User: The target is a toxin, with this sequence: MPVKARTVRLTPLAEADLEAIWAYTYERWSLGQAERYIGELSTAFERLARRESVGWPSRAGGNYSRYLVGSHVVFYRETTETLDVIRVLHQRMDVDRHL

The starting nanobody is: EVQLVESGGGLVQPGRSLTLSCAASGFSIDDYTMGWYRQAPGKQRELVAAIVNIVKLYADSVKGRFTISRDNAKNSIYLQMNSLRPEDTALYYCAARDLANVDLLYWGQGTQVTVSS

Backbone model:
């Protein structure tokens, strides 16, 4: 039996991260590709919430996990009822400066 | 067959609010990116707000004032527009894009919003 789905929640910083990714992708390629890439990220959030995908714990000792999607790392925390997306940062960003 | 019908536009004073509605038929909005775009006279059409699956996106000019929402049971999206300004005056369009095939893009006919004293 599948595990009961959890609600995906985005922090205000994660929302801003996604808007920046949208703007960058749109400027570089197209509106359609920006929509597709945000869709891939959103699908990843839902798969993590359903435990169909599993990230790995942060070595920095924070209470969060990481999961790679395309060129970005999803930083998230989970409870029994929610998957909380904390940040979505480019894989080459310095985590300590942005968390 | 496939149809997007906008409503809720009108003439309002600055600082007031309006709610736009977009009813979809012929497809399920669950399978599409849904969004609001606007075009002022002499300007290019621009994004106002979009829902991509569970993610909501806003243009910088409307962030904090406009809220996009979705009601899957009514197969509809909405745009709550607060603190309206004269520069928000435009023809507002509902749009749907298939995430699986980005070439499938549908537009409504538009609803006029005019913000004037």

Model: All structures and binding outcomes here are computed predictions, not measurements.

User: Numbering each chain sequentially, what does mutating the binder's valine 52 to isoleucine do?

Model: Val52, in CDR2, rests against the target's Ile38. The mutation is predicted to be neutral, so the parent sequence, the best design so far, stays. Isoleucine also reaches the target's Glu35, apparently to little effect.

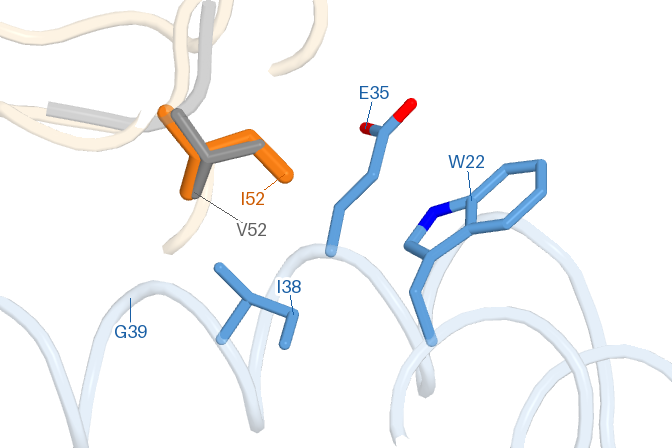
Valine 52 to isoleucine, with the old side chain gray, the new one orange, and target Trp22, Glu35 and Ile38 blue. Each close-up shows one of several predicted models, with close polar atoms joined by dashes; a bond that most other predictions lack is treated as absent in the text.

User: What about asparagine 53 to histidine?

Model: Asn53, in CDR2, hydrogen-bonds to the target's Ser42 and Glu46. This design is superior by the score and becomes the parent sequence. Histidine keeps the Ser42 bond and lies against Glu46. Neighboring Ile54 gains target Leu10 while losing Phe45, Glu46 and its backbone bond to Ser42, and binder Leu57 gains target Ile38. The benefit may come from the loop resettling against hydrophobic residues.

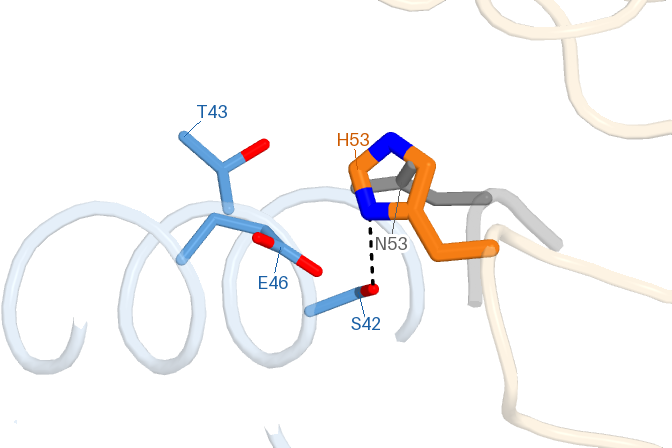
Asparagine 53 to histidine, with target Ser42, Thr43 and Glu46.

User: And valine 102 to glutamate?

Model: Val102, in CDR3, touches the target's Arg36. The mutation is predicted to be deleterious, and the binder cannot be placed reliably. Glutamate might have been expected to pair with that arginine, so the contacts leave this unexplained.

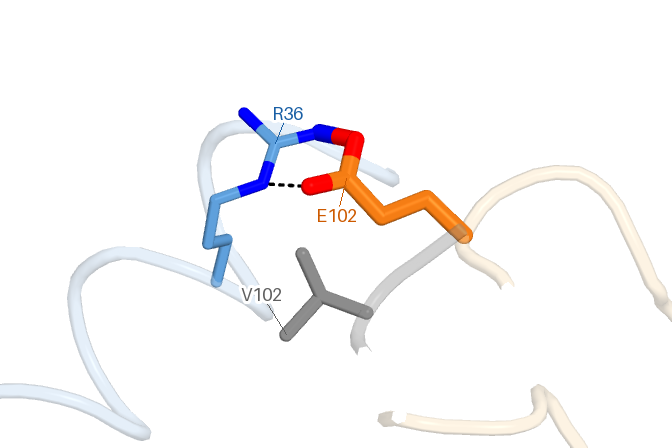
Valine 102 to glutamate, with target Arg36.

User: How does tyrosine 58 to phenylalanine fare?

Model: Tyr58, in CDR2, only grazes the target's Glu19 and Trp22. The design is about level with the parent sequence by the score and is not kept. Phenylalanine still brushes Glu19, suggesting the hydroxyl contributes little.

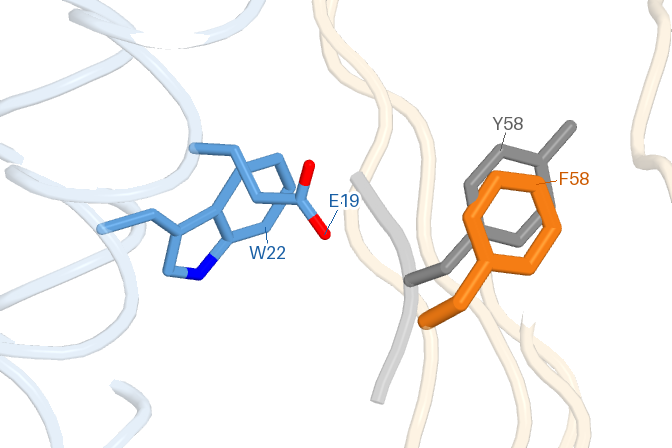
Tyrosine 58 to phenylalanine, with target Glu19 and Trp22.

User: And tyrosine 58 to leucine?

Model: This removes the ring that skims target Glu19 and Trp22. The prediction is neutral, and tyrosine stays. Leu58 makes a backbone hydrogen bond to Glu19, and Trp22 meets binder Thr33, Ala50 and Val52 instead of Leu47. Losses, including binder Tyr37's hydrogen bond to target Glu35, may offset those gains.

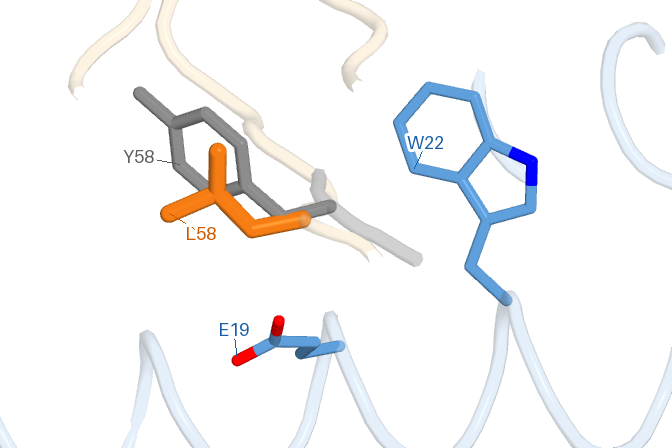
Tyrosine 58 to leucine, with target Glu19 and Trp22.

User: What happens with isoleucine 54 to tyrosine?

Model: Ile54, in CDR2, sits against Val8 and Leu10 on a target strand. Tyrosine is inferior by the score, with no dependable placement. Its ring is probably too bulky, or its hydroxyl too polar, for this aliphatic patch.

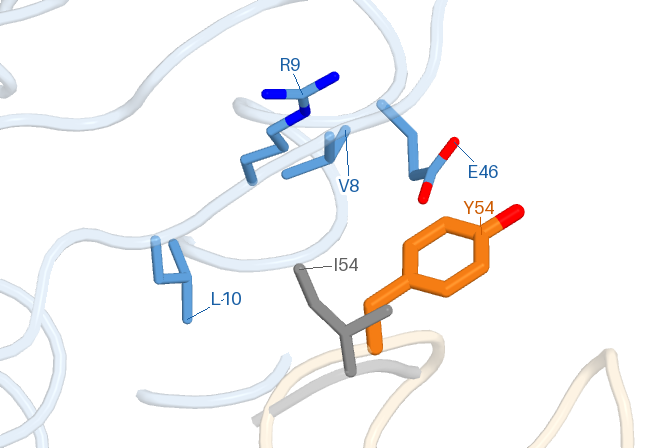
Isoleucine 54 to tyrosine, with target Val8, Leu10 and Glu46.

User: What about leucine 57 to tryptophan?

Model: Leu57, in CDR2, contacts the target's Glu19, Trp22 and Ile38. Tryptophan is predicted to be deleterious. The modelled complex is uncertain, but the double ring may not fit against these helices.

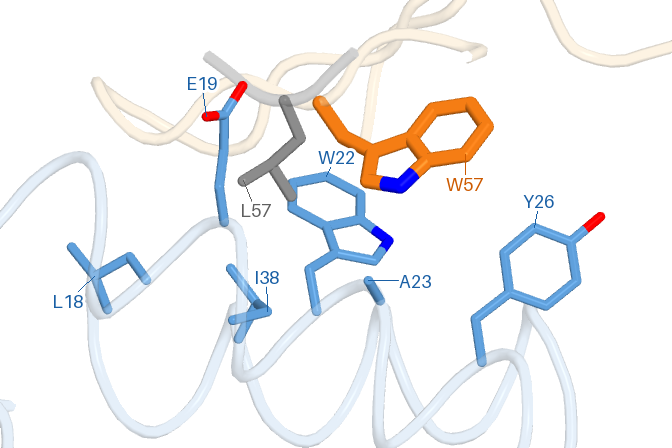
Leucine 57 to tryptophan, with target Glu19, Trp22, Tyr26 and Ile38.

User: And arginine 97 to aspartate?

Model: Arg97, in CDR3, lies against the target's Gly32 and forms a salt bridge with its Glu35. By the score, this design is far inferior. No reliable arrangement emerges, plausibly because the reversed charge turns attraction to Glu35 into repulsion.

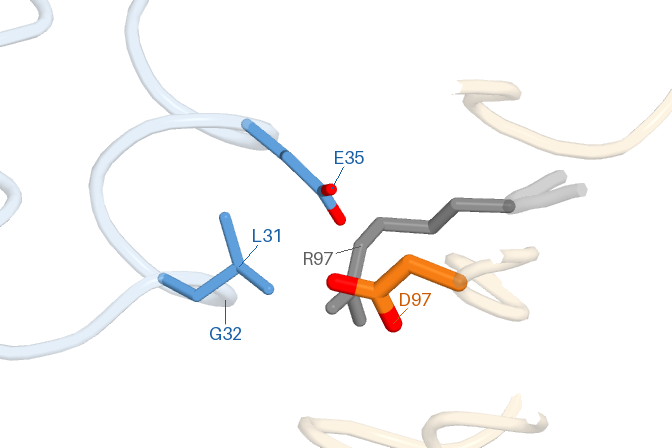
Arginine 97 to aspartate, with target Leu31, Gly32 and Glu35.

User: How about leucine 99 to tyrosine together with valine 102 to isoleucine?

Model: In CDR3, Leu99 just brushes the target's Gly39, while Val102 meets its Arg36. The pair is predicted to be deleterious and yields no trustworthy contacts. Tyrosine might crowd the helix, but this design cannot separate the two mutations.

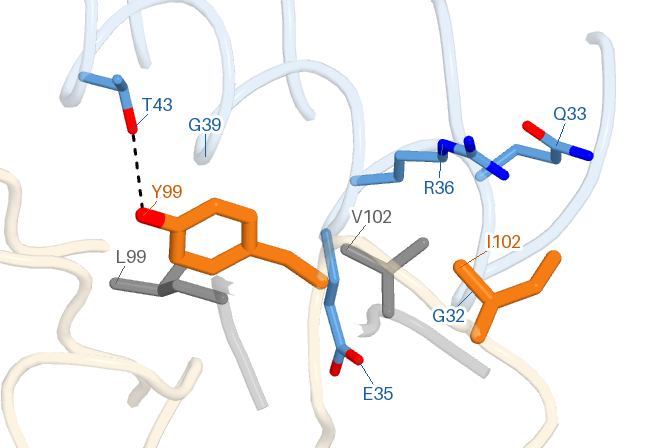
Leucine 99 to tyrosine and valine 102 to isoleucine, with target Glu35, Arg36 and Gly39.

User: What does arginine 97 to tyrosine do?

Model: Arg97 pairs with target Glu35, beside Gly32. Tyrosine is predicted to be strongly deleterious, leaving the binder's position unresolved. Since an uncharged replacement also fares badly, the positive charge itself probably matters.

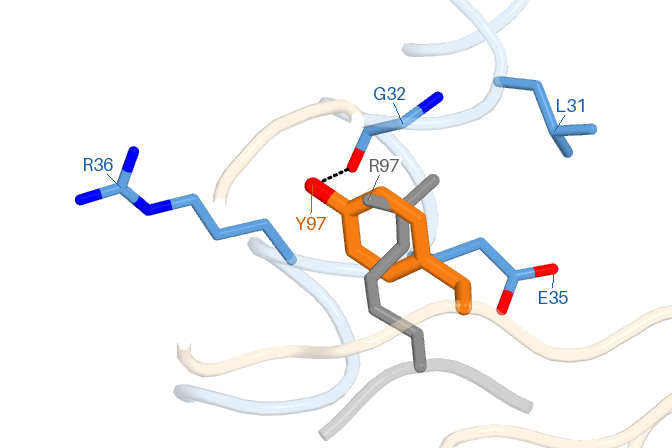
Arginine 97 to tyrosine, with target Gly32, Glu35 and Arg36.

User: How about leucine 57 to tyrosine together with valine 102 to isoleucine?

Model: Leu57 touches target Glu19, Trp22 and Ile38, and Val102 touches target Arg36. The pair is superior by the score, and both mutations enter the parent sequence.

Tyr57 lies along the target's Trp22, Ala23 and Tyr26, while Ile102 spans its Gly32, Gln33 and Arg36. Binder Ala50, Val52 and Val55 replace Leu47 against Trp22, and binder Tyr37 loses its bond to target Glu35. Aromatic packing and broader helix coverage could both help, so neither mutation takes sole credit.

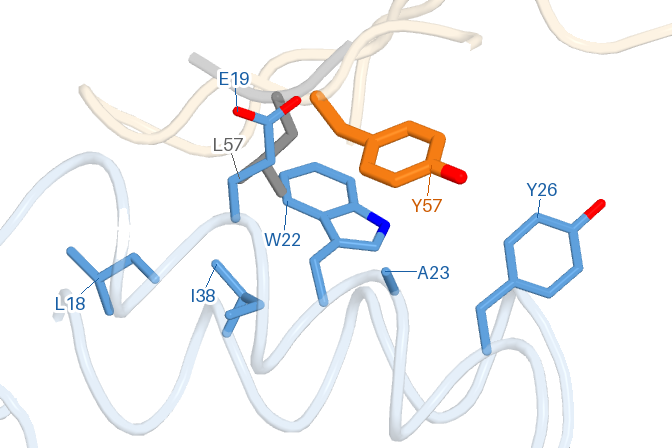
Leucine 57 to tyrosine, with target Trp22, Ala23 and Tyr26.

User: And threonine 33 to alanine?

Model: Thr33, in CDR1, now touches the target's Trp22 and hydrogen-bonds to its Glu35. Alanine is predicted to be strongly beneficial and joins the parent sequence. It still touches Glu35, without the bond, and binder Val52 now reaches that glutamate too. The smaller side chain may let the helix seat better, outweighing a lost hydrogen bond.

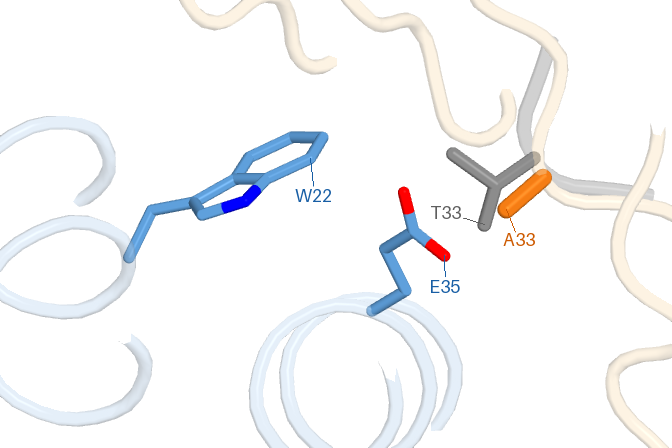
Threonine 33 to alanine, with target Trp22 and Glu35.

User: What about tyrosine 57 to isoleucine with arginine 97 to methionine?

Model: Tyr57 covers target Trp22, Ala23 and Tyr26, while Arg97 touches target Gly32 and pairs with Glu35. The design is far inferior by the score, and its geometry is uncertain. Losing the salt bridge would fit the other Arg97 results, though losing the ring may contribute.

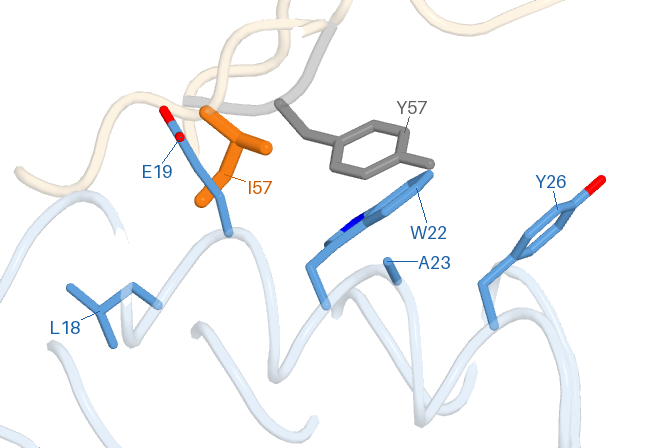
Tyrosine 57 to isoleucine, with target Trp22, Ala23 and Tyr26.

User: And tyrosine 57 to alanine, alone?

Model: This removes the ring lying along target Trp22, Ala23 and Tyr26. The mutation is predicted to be deleterious. Alanine reaches only Trp22, and although binder Tyr58 gains a backbone bond to target Glu19, that apparently cannot replace the ring's packing.

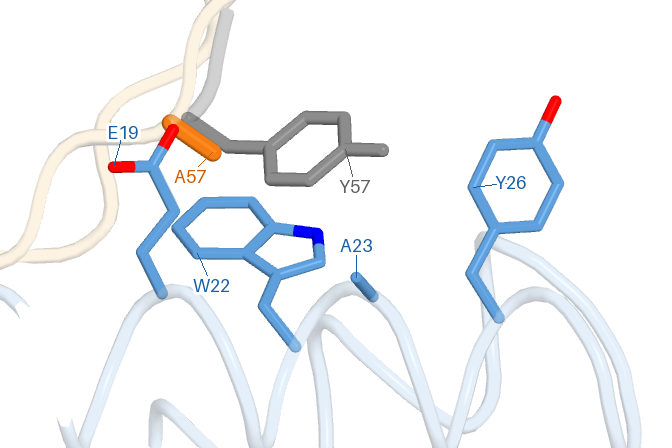
Tyrosine 57 to alanine, with target Glu19, Trp22, Ala23 and Tyr26.

User: How does valine 55 to isoleucine fare?

Model: Val55, in CDR2, nestles among the target's Leu18, Trp22 and Ile38. The designs are comparable by the score, so valine stays. Isoleucine keeps those contacts and adds target Ser42, suggesting the extra carbon fits but offers little.

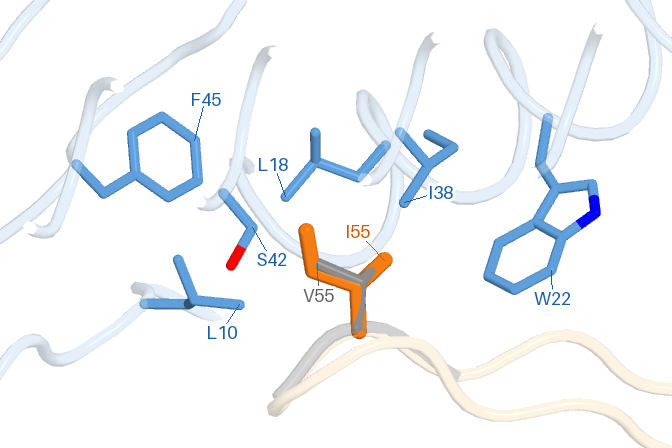
Valine 55 to isoleucine, with target Leu18, Trp22, Ile38 and Ser42.

User: What about tyrosine 58 to lysine?

Model: Tyr58 now has only a glancing contact with target Glu19. Lysine is predicted to be neutral and is not kept. It makes a backbone hydrogen bond to Glu19, while binder Lys63 loses its salt bridge to that residue, perhaps an even trade.

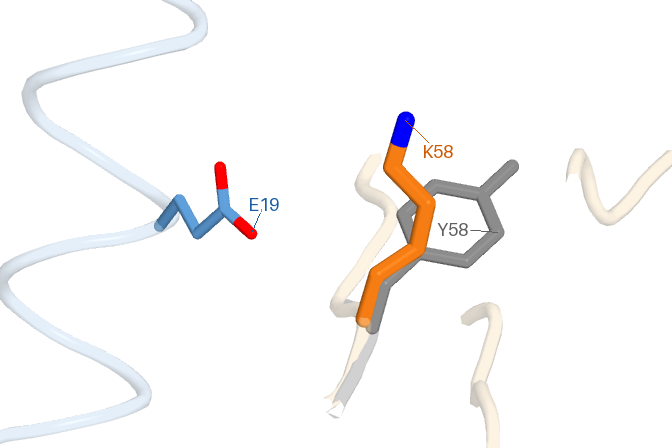
Tyrosine 58 to lysine, with target Glu19.

User: And isoleucine 102 to glutamine?

Model: Ile102 rests on the target's Gly32, Gln33 and Arg36. The prediction is neutral, leaving the parent sequence unchanged. Glutamine keeps Gly32 and Gln33 and hydrogen-bonds to the latter's backbone, which may compensate for losing Arg36.

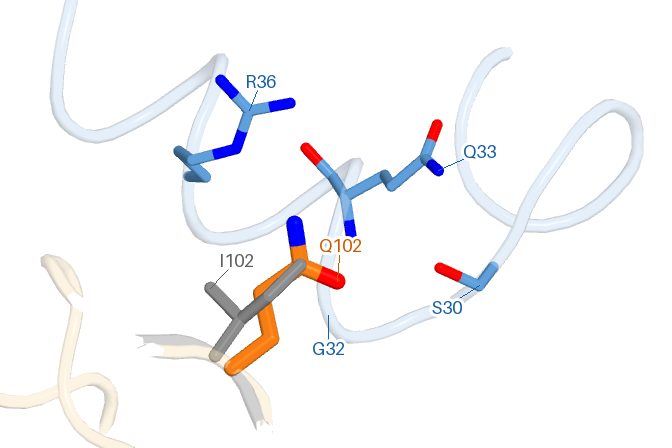
Isoleucine 102 to glutamine, with target Gly32, Gln33 and Arg36.

User: Which design is best overall?

Model: It combines threonine 33 to alanine, asparagine 53 to histidine, leucine 57 to tyrosine and valine 102 to isoleucine. It is far superior to the start by the score, and its interface is modelled with confidence.

Its sequence is: EVQLVESGGGLVQPGRSLTLSCAASGFSIDDYAMGWYRQAPGKQRELVAAIVHIVKYYADSVKGRFTISRDNAKNSIYLQMNSLRPEDTALYYCAARDLANIDLLYWGQGTQVTVSS

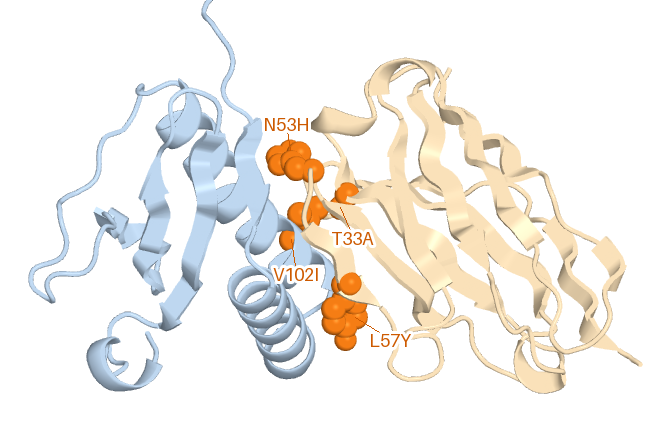
The whole final complex, with the target pale blue, the binder pale orange, and side chains differing from the start as orange spheres.

User: What does this target want from a binder?

Model: Around the target's Glu35, the predictions favor arginine at binder position 97 for a salt bridge and a small alanine at 33.

In CDR2, they favor tyrosine at 57 along target Trp22, Ala23 and Tyr26, and histidine at 53 bonding to target Ser42. Compact hydrophobic side chains suit the rest: isoleucine at 54 against target Val8 and Leu10, and valine or isoleucine at 52 and 55 near target Trp22 and Ile38.

The modelled framework adds Tyr37 and Leu47 against target Leu31, and Lys63 paired with target Glu19. Binder position 58 tolerates varied side chains, and 102 accepts isoleucine or glutamine.

The predictions argue most strongly against replacing the binder's Arg97. They also disfavor threonine at 33, tyrosine at 54, tryptophan or alanine at 57, glutamate at 102, and tyrosine at 99 combined with isoleucine at 102.